The target is a plasmid stabilization system protein from Bacteroidota.

Target sequence: MNYKYVMHEEAVKDLVEAYLWYEKQREGLGGEFLSAIQNIVLRISLNPEVFAERSNRKYREATVRKFPYSVVFSVYKRKKEIFISSVHHHKRDPYKKYRA

Starting binder: MSLEEYLEKLFKLMEKRFKDFPEFLPYYEKKKKKFVKAFAKAEPEDRLDLIFDFLNEIRKEWKKYKKKKKKKKKKKQ

Here is the predicted structure of the unmutated complex.
């Protein structure tokens, strides 16, 4: 049973920002990141409920393999829809700041 | 920074990468033009797929081009 997915504009910005950053580190690394995102989004669309619920119980989080990112999403069963809220870097937790 | 500003940074990175490759640059410019038009018209639900398709297509063709160019260079050695 495949869910349709929709990405919040801020999540699209997260994706493009991350891709740009990885490509600047090494040519092709952004492509690897993109492939990992495509893989996890596919897995979410096929079986969203295997991913753990987060705080407030409205959001689920799926860890991106090999990268310090998670896809944060909500499931709308009646619409058969996944709403992707963010592509979140683990170190960009709102509670924590970068420290050297 | 807006999504449009992030996309412009991405386009500049790609342009810098491809500027010295006159056989590949026209291909990139054509694909970029098509992507920009499609993205401007896209519903939110289609935007992610458009980005994936654009970036993956460019990456695949760039890899193929570079592999072909390396093969020609080895033949001349």
């Amino acid at each position: 049973m495949n869910y349709k997915y929709v990405m919040h504009e801020e999540a699209v910005k997260d994706l493009v920002e991350a891709y740009l950053w990885y490509e600047k580190q090494r040519e092709g690394l952004g492509g690897e990141f993109l492939s990992a995102i495509q893989n996890i989004v596919l897995r979410i669309s096929l079986n969203p409920e295997v991913f753990a619920e987060r705080s407030n119980r409205k959001y689920r989080e799926a860890t991106v393999r090999k990268f310090p990112y998670s896809v944060v999403f909500s499931v709308y069963k009646r619409k058969k829809e996944i709403f992707i809220s963010s592509v979140h870097h683990h170190k960009r937790d709102p509670y924590k700041k970068y420290r050297a | 920074m807006s999504l449009e500003e992030y996309l412009e940074k991405l386009f500049k990175l790609m342009e810098k990468r491809f500027k010295d490759f006159p056989e590949f640059l026209p291909y990139y410019e054509k694909k970029k033009k098509k992507f920009v038009k499609a993205f401007a018209k896209a519903e939110p639900e289609d935007r992610l797929d458009l980005i994936f398709d654009f970036l993956n297509e460019i990456r695949k063709e760039w890899k193929k081009y570079k592999k072909k160019k390396k093969k020609k260079k080895k033949k001349k050695q």

All structures and effects described here come from a structural model and are plausible predictions, untested by experiment.

Step 1 applies L3M/N56S to the starting binder, the initial template. L3, in helix 1, rests on target V12 and K13, while N56, in helix 3, hydrogen-bonds to target Q38. Predicted affinity is essentially unchanged, and the template stays. The methionine keeps the leucine's partners, but the serine gives up the hydrogen bond, and binder Y6 loses its own to target E17. Neither bond appears essential.

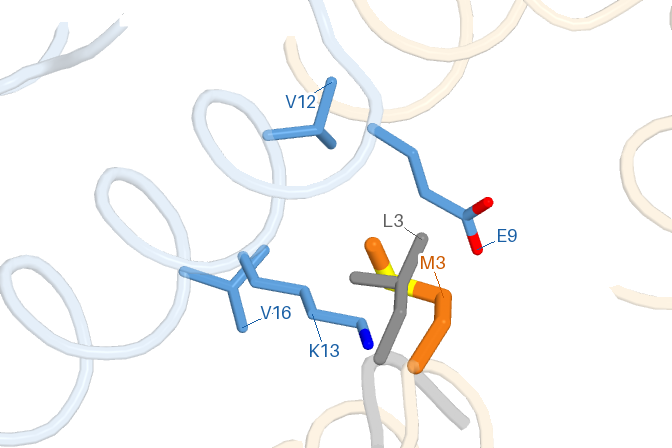
L3M beside target E9, V12, K13 and V16, with the old side chain gray, the new one orange and target residues blue. Each close-up shows one of several predicted models, with close polar atoms joined by dashes; some don't hold up in repeat predictions, and the text doesn't count them.

Step 2 tries L7M/E45K/I51A. L7 grazes target V16, E45 lies against target V6, and I51 brushes target V12, L15 and V16. The modelled interface deteriorates, and the mutations are dropped. The methionine settles on target V16, but positions 45 and 51 lose steady contact. Either withdrawal from nonpolar surface could be responsible.

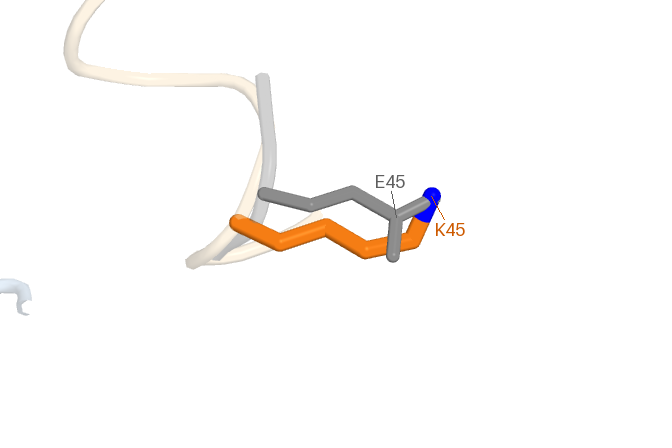
E45K, with the old binder overlaid on the new pose and no target residue near enough to draw.

Step 3 makes M1I/L55F. M1 forms a backbone hydrogen bond with target K13, and L55 sits against target Y19 and L34. The predicted effect is neutral, leaving the template in place. Both positions keep their partners, as expected for a backbone bond and an exchange of hydrophobic side chains. Binder R17 adds a salt bridge to target E27, while binder E45 leaves target V6.

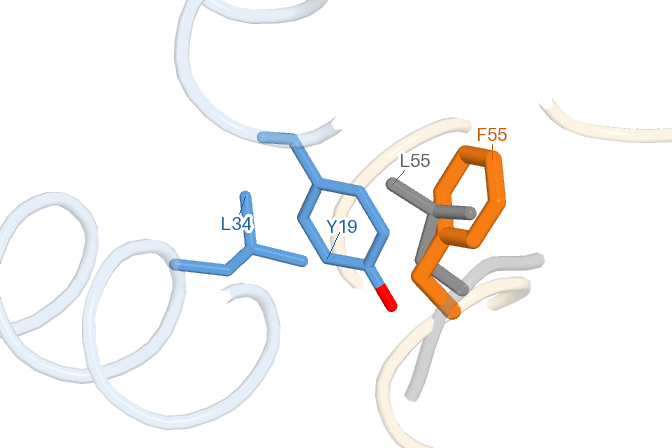
L55F with target Y19 and L34.

Step 4 introduces R17K/I51V. R17 forms a salt bridge with target E23 and leans on E27; I51 skims target V12, L15 and V16. A predicted loss follows, and the pair is discarded. The lysine bridges both glutamates, and the shorter valine grazes only target V16. These contacts do not clearly explain the loss.

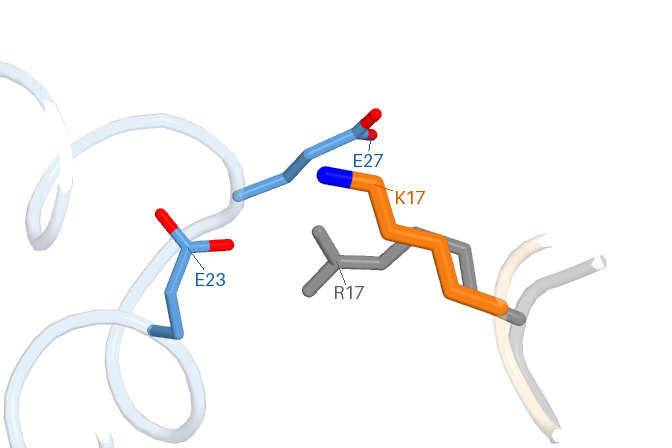
R17K with target E23 and E27.

Step 5 combines Y6L/L13M/R59Q. Y6 covers target K13, V16 and E17, hydrogen-bonding to the last; L13 meets target E23, and R59 lies over target G31. Predicted affinity rises, and this becomes the template. The leucine retains target K13 and E17, the methionine adds target L20, and the glutamine hydrogen-bonds to the target backbone at G31. The added packing and bond may outweigh the tyrosine's lost contacts, though no mutation can be credited alone.

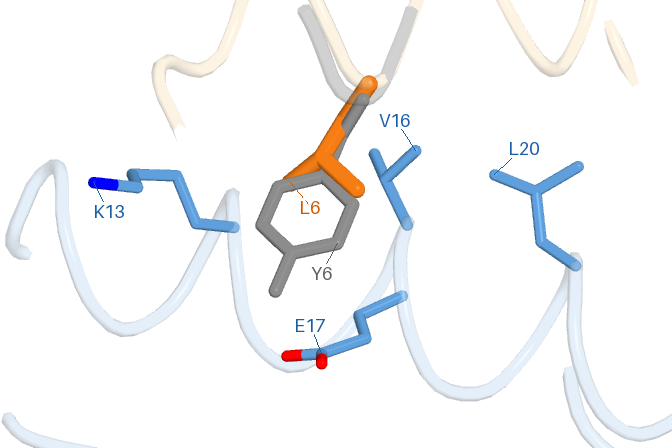
Y6L with target K13, V16, E17 and L20.

Step 6 tests E43K/P44E/I51V. E43 has no stable partner, P44 grazes target M7, and I51 lightly meets target V12, L15 and V16. The modelled interface holds level, and the template is retained. The lysine stays free, the new glutamate approaches the like charge of target E9, and the valine keeps the light contacts. Tolerance of valine here hints that R17K caused the loss in step 4.

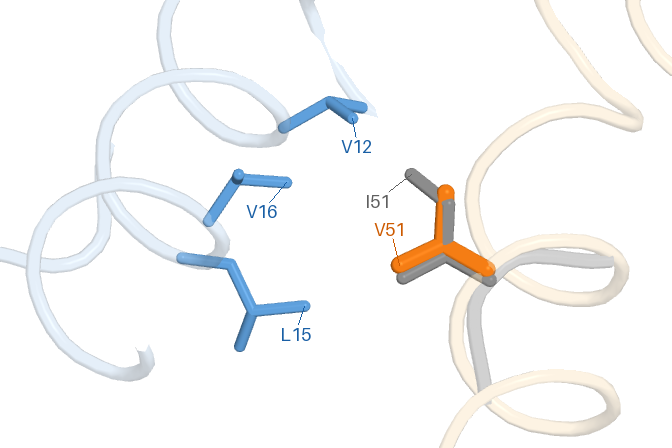
I51V with target V12, L15 and V16.

Step 7 makes S2E/R47N. S2 is at the fringe of target K13, and R47 forms a salt bridge with target E9. There is no appreciable predicted change, so neither is kept. The glutamate pairs with target K13, while the asparagine only brushes target V12. One salt bridge plausibly substitutes for the other.

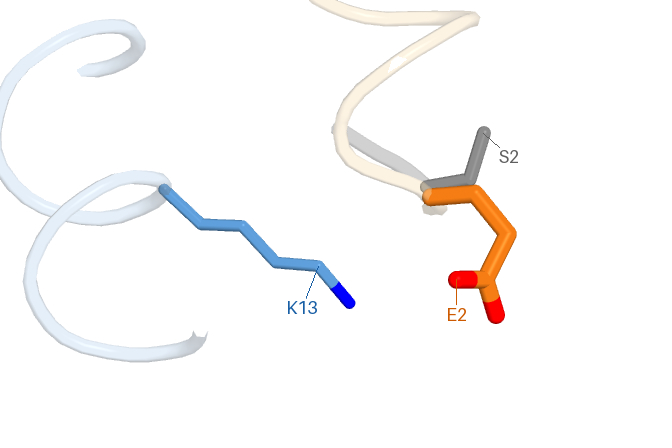
S2E with target K13.

Step 8 brings in M14F/L48A. M14 scarcely reaches target Y19, and L48 presses on target Y5 and M7. The result is a predicted gain, and both enter the template. The phenylalanine now lies against target Y19, and the alanine keeps only target M7. Contact between aromatic rings may help, as may reduced bulk under helix 3, but the two effects cannot be separated.

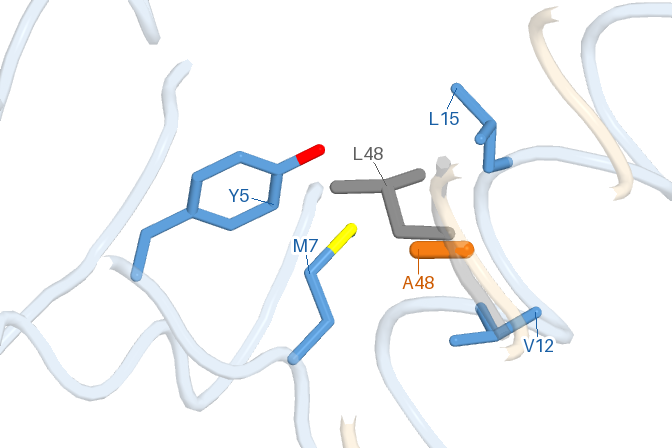
L48A with target Y5, M7, V12 and L15.

Step 9 tries K9E/I51V/K69V. In this template K9 grazes target L20, I51 rests on target V16, and K69 has no lasting contact. Predicted affinity stays about level, and the template stands. Positions 9 and 69 gain no partners. The valine loosens from target V16 while binder L7 closes onto it, perhaps compensating.

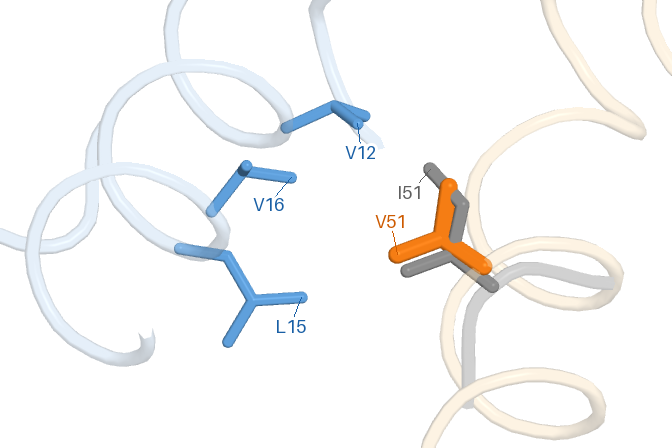
I51V beside target V12, L15 and V16.

Step 10 applies L10I/D49M/F52R. L10 contacts target Y19 and L20, D49 hydrogen-bonds to target Y5, and F52 nestles among target L15, L34, I37 and Q38. The predicted effect is negative, and the set is dropped. The isoleucine keeps both partners, but the methionine disengages and the arginine merely brushes target Y5 and Q38. Binder N56 also loses its hydrogen bond. A charged group is probably a poor replacement for a ring in this largely hydrophobic patch, though the lost bonds may contribute.

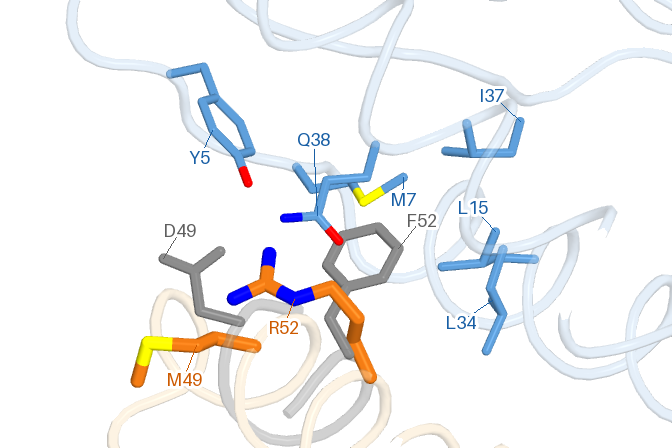
F52R and D49M with target Y5, M7, L15, L34, I37 and Q38.

Step 11 introduces F14W/R17S/A48P. F14 lies on target Y19, R17 now bridges target E23 and E27, and A48 touches target M7. Predicted affinity falls, so the template is unchanged. The tryptophan adds a hydrogen bond to target Y19, and the proline extends to target H8, E9 and V12, but the serine holds neither glutamate. Losing the salt bridges may outweigh those additions.

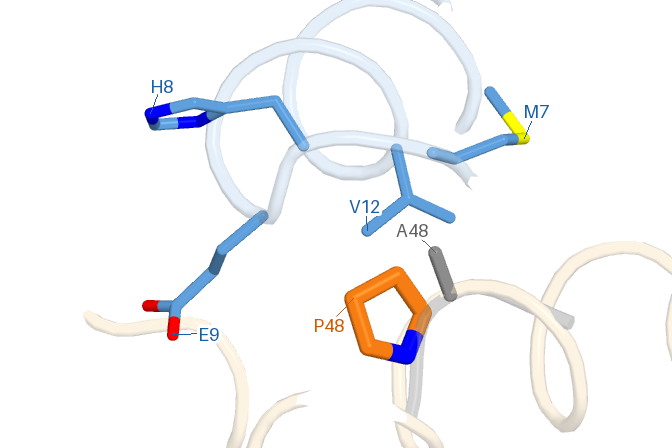
A48P with target M7, H8, E9 and V12, the old binder overlaid on the new pose.

Step 12 tests K9E/D46E/K75I. K9 skims target L20, while D46 and K75 lack steady partners. The modelled interface is about as good as before, and nothing is carried forward. The glutamate at binder position 9 forms a salt bridge with target K24, and the other two remain unengaged. An ion pair at the rim may gain little in competition with water.

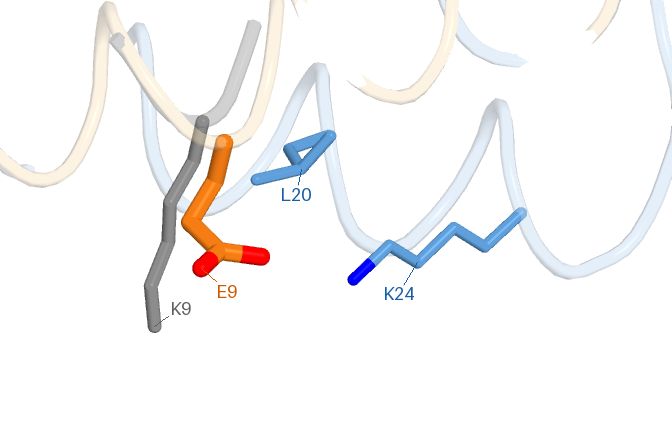
K9E with target L20 and K24.

Step 13 makes L6W/K9W/Q59T. L6 rests on target K13 and E17, K9 grazes target L20, and Q59 now sits loosely near target Y19, E23, G28, G30 and G31. This gives a predicted loss and is set aside. Binder W6 adds target L20, binder W9 still only brushes it, and the threonine hydrogen-bonds to target Y19. The contacts offer no clear cause, although threonine's weak preference for helices could matter.

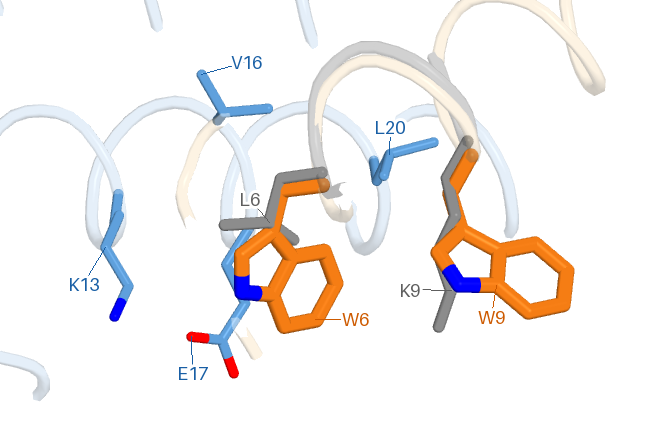
L6W and K9W with target K13, V16, E17 and L20.

Step 14 combines L3F/R17G/F52Y. L3 meets target V12 and K13, R17 pairs with target E23 and E27, and F52 contacts target L15, L34, I37 and Q38. The modelled interface deteriorates, and the template remains. The phenylalanine adds target E9, the tyrosine trades target L34 and Q38 for Y5 and M7, and the glycine has no stable partner. The missing salt bridges are again a likely cause, possibly compounded by glycine's flexibility or the shifted ring.

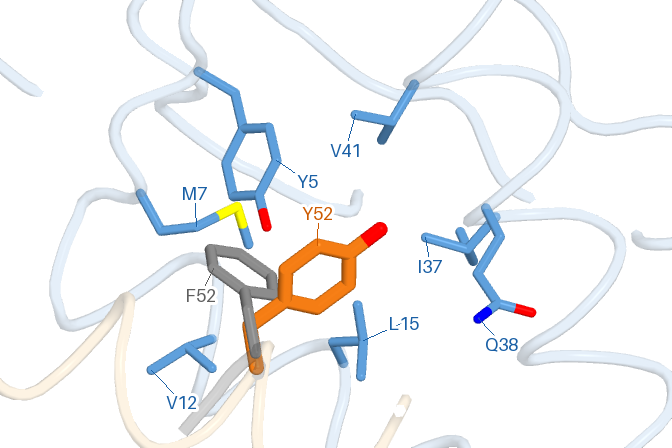
F52Y with target Y5, M7, V12, L15, I37, Q38 and V41, the old binder overlaid on the new pose.

Step 15 tries L10Q/R17P/E45A. L10 lies against target Y19 and L20, R17 bridges target E23 and E27, and E45 rests on target V6. Predicted affinity falls sharply, and all are discarded. The glutamine moves to target V16, the proline disengages, and the alanine only grazes target Y5 and V6. Binder M1, L6 and M13 also lose contacts. Proline may distort helix 1 as well as removing the charge, while glutamine puts a polar group on hydrophobic surface.

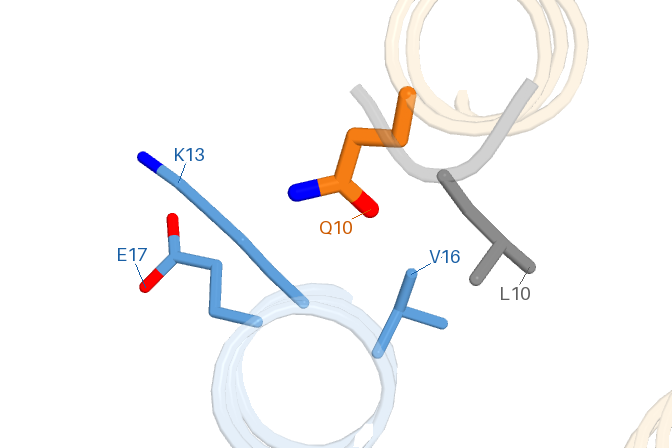
L10Q with target K13, V16 and E17, the old binder overlaid on the new pose.

Step 16 applies P44M/R47Y/D53Q, at positions with no steady target contact in this template. The modelled interface improves, and all three are adopted. The methionine lies along target H8 and E9, the tyrosine covers target E9 and V12, and the glutamine stays free. Broader packing at the start of helix 3 is the likely reason, though the individual shares are unknown.

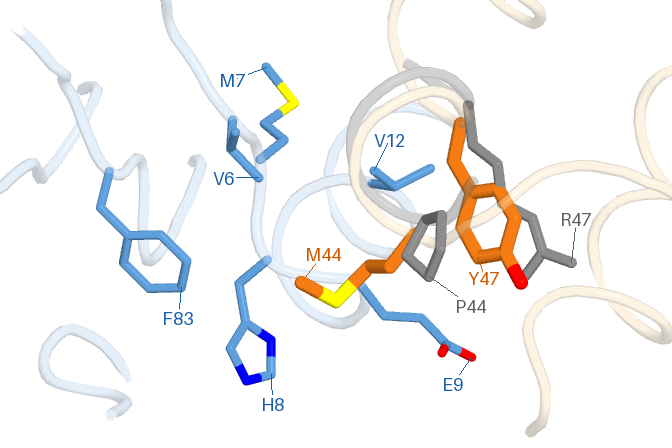
P44M and R47Y with target V6, M7, H8, E9, V12 and F83.

The best design carries Y6L/L13M/M14F/P44M/R47Y/L48A/D53Q/R59Q. It shows a large predicted gain over the start, and its interface is modelled with confidence.

Final binder: MSLEELLEKLFKMFEKRFKDFPEFLPYYEKKKKKFVKAFAKAEMEDYADLIFQFLNEIQKEWKKYKKKKKKKKKKKQ

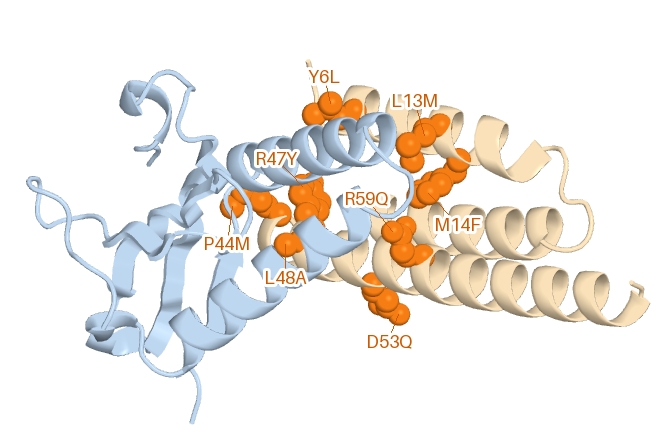
The final complex, with the target pale blue, the binder pale orange and side chains that differ from the start as orange spheres.

The predictions favor a hydrophobic face on two helices, bordered by polar contacts. On binder helix 1, that means nonpolar residues at 3 and 6 around target K13, and L10, M13 and an aromatic at 14 over target Y19 and L20. Arginine is preferred at 17, facing target E23 and E27: every set replacing it gives a predicted loss, although none changes it alone.

On binder helix 3, they favor large uncharged side chains at 44 and 47 near target H8, E9 and V12, a small one at 48 by target M7, and isoleucine or valine at 51. Phenylalanine suits 52, among target L15, L34 and I37, and leucine or phenylalanine suits 55. In the final model, binder D49, N56 and Q59 hydrogen-bond to target Y5, Q38 and Y19 respectively, and binder W62 and K66, never varied, hold target E27.

The sets with predicted losses suggest avoiding a charge at binder position 52, a polar residue at 10, alanine at 51, and short or helix-breaking residues at 17. New salt bridges at the rim bring no evident predicted gain.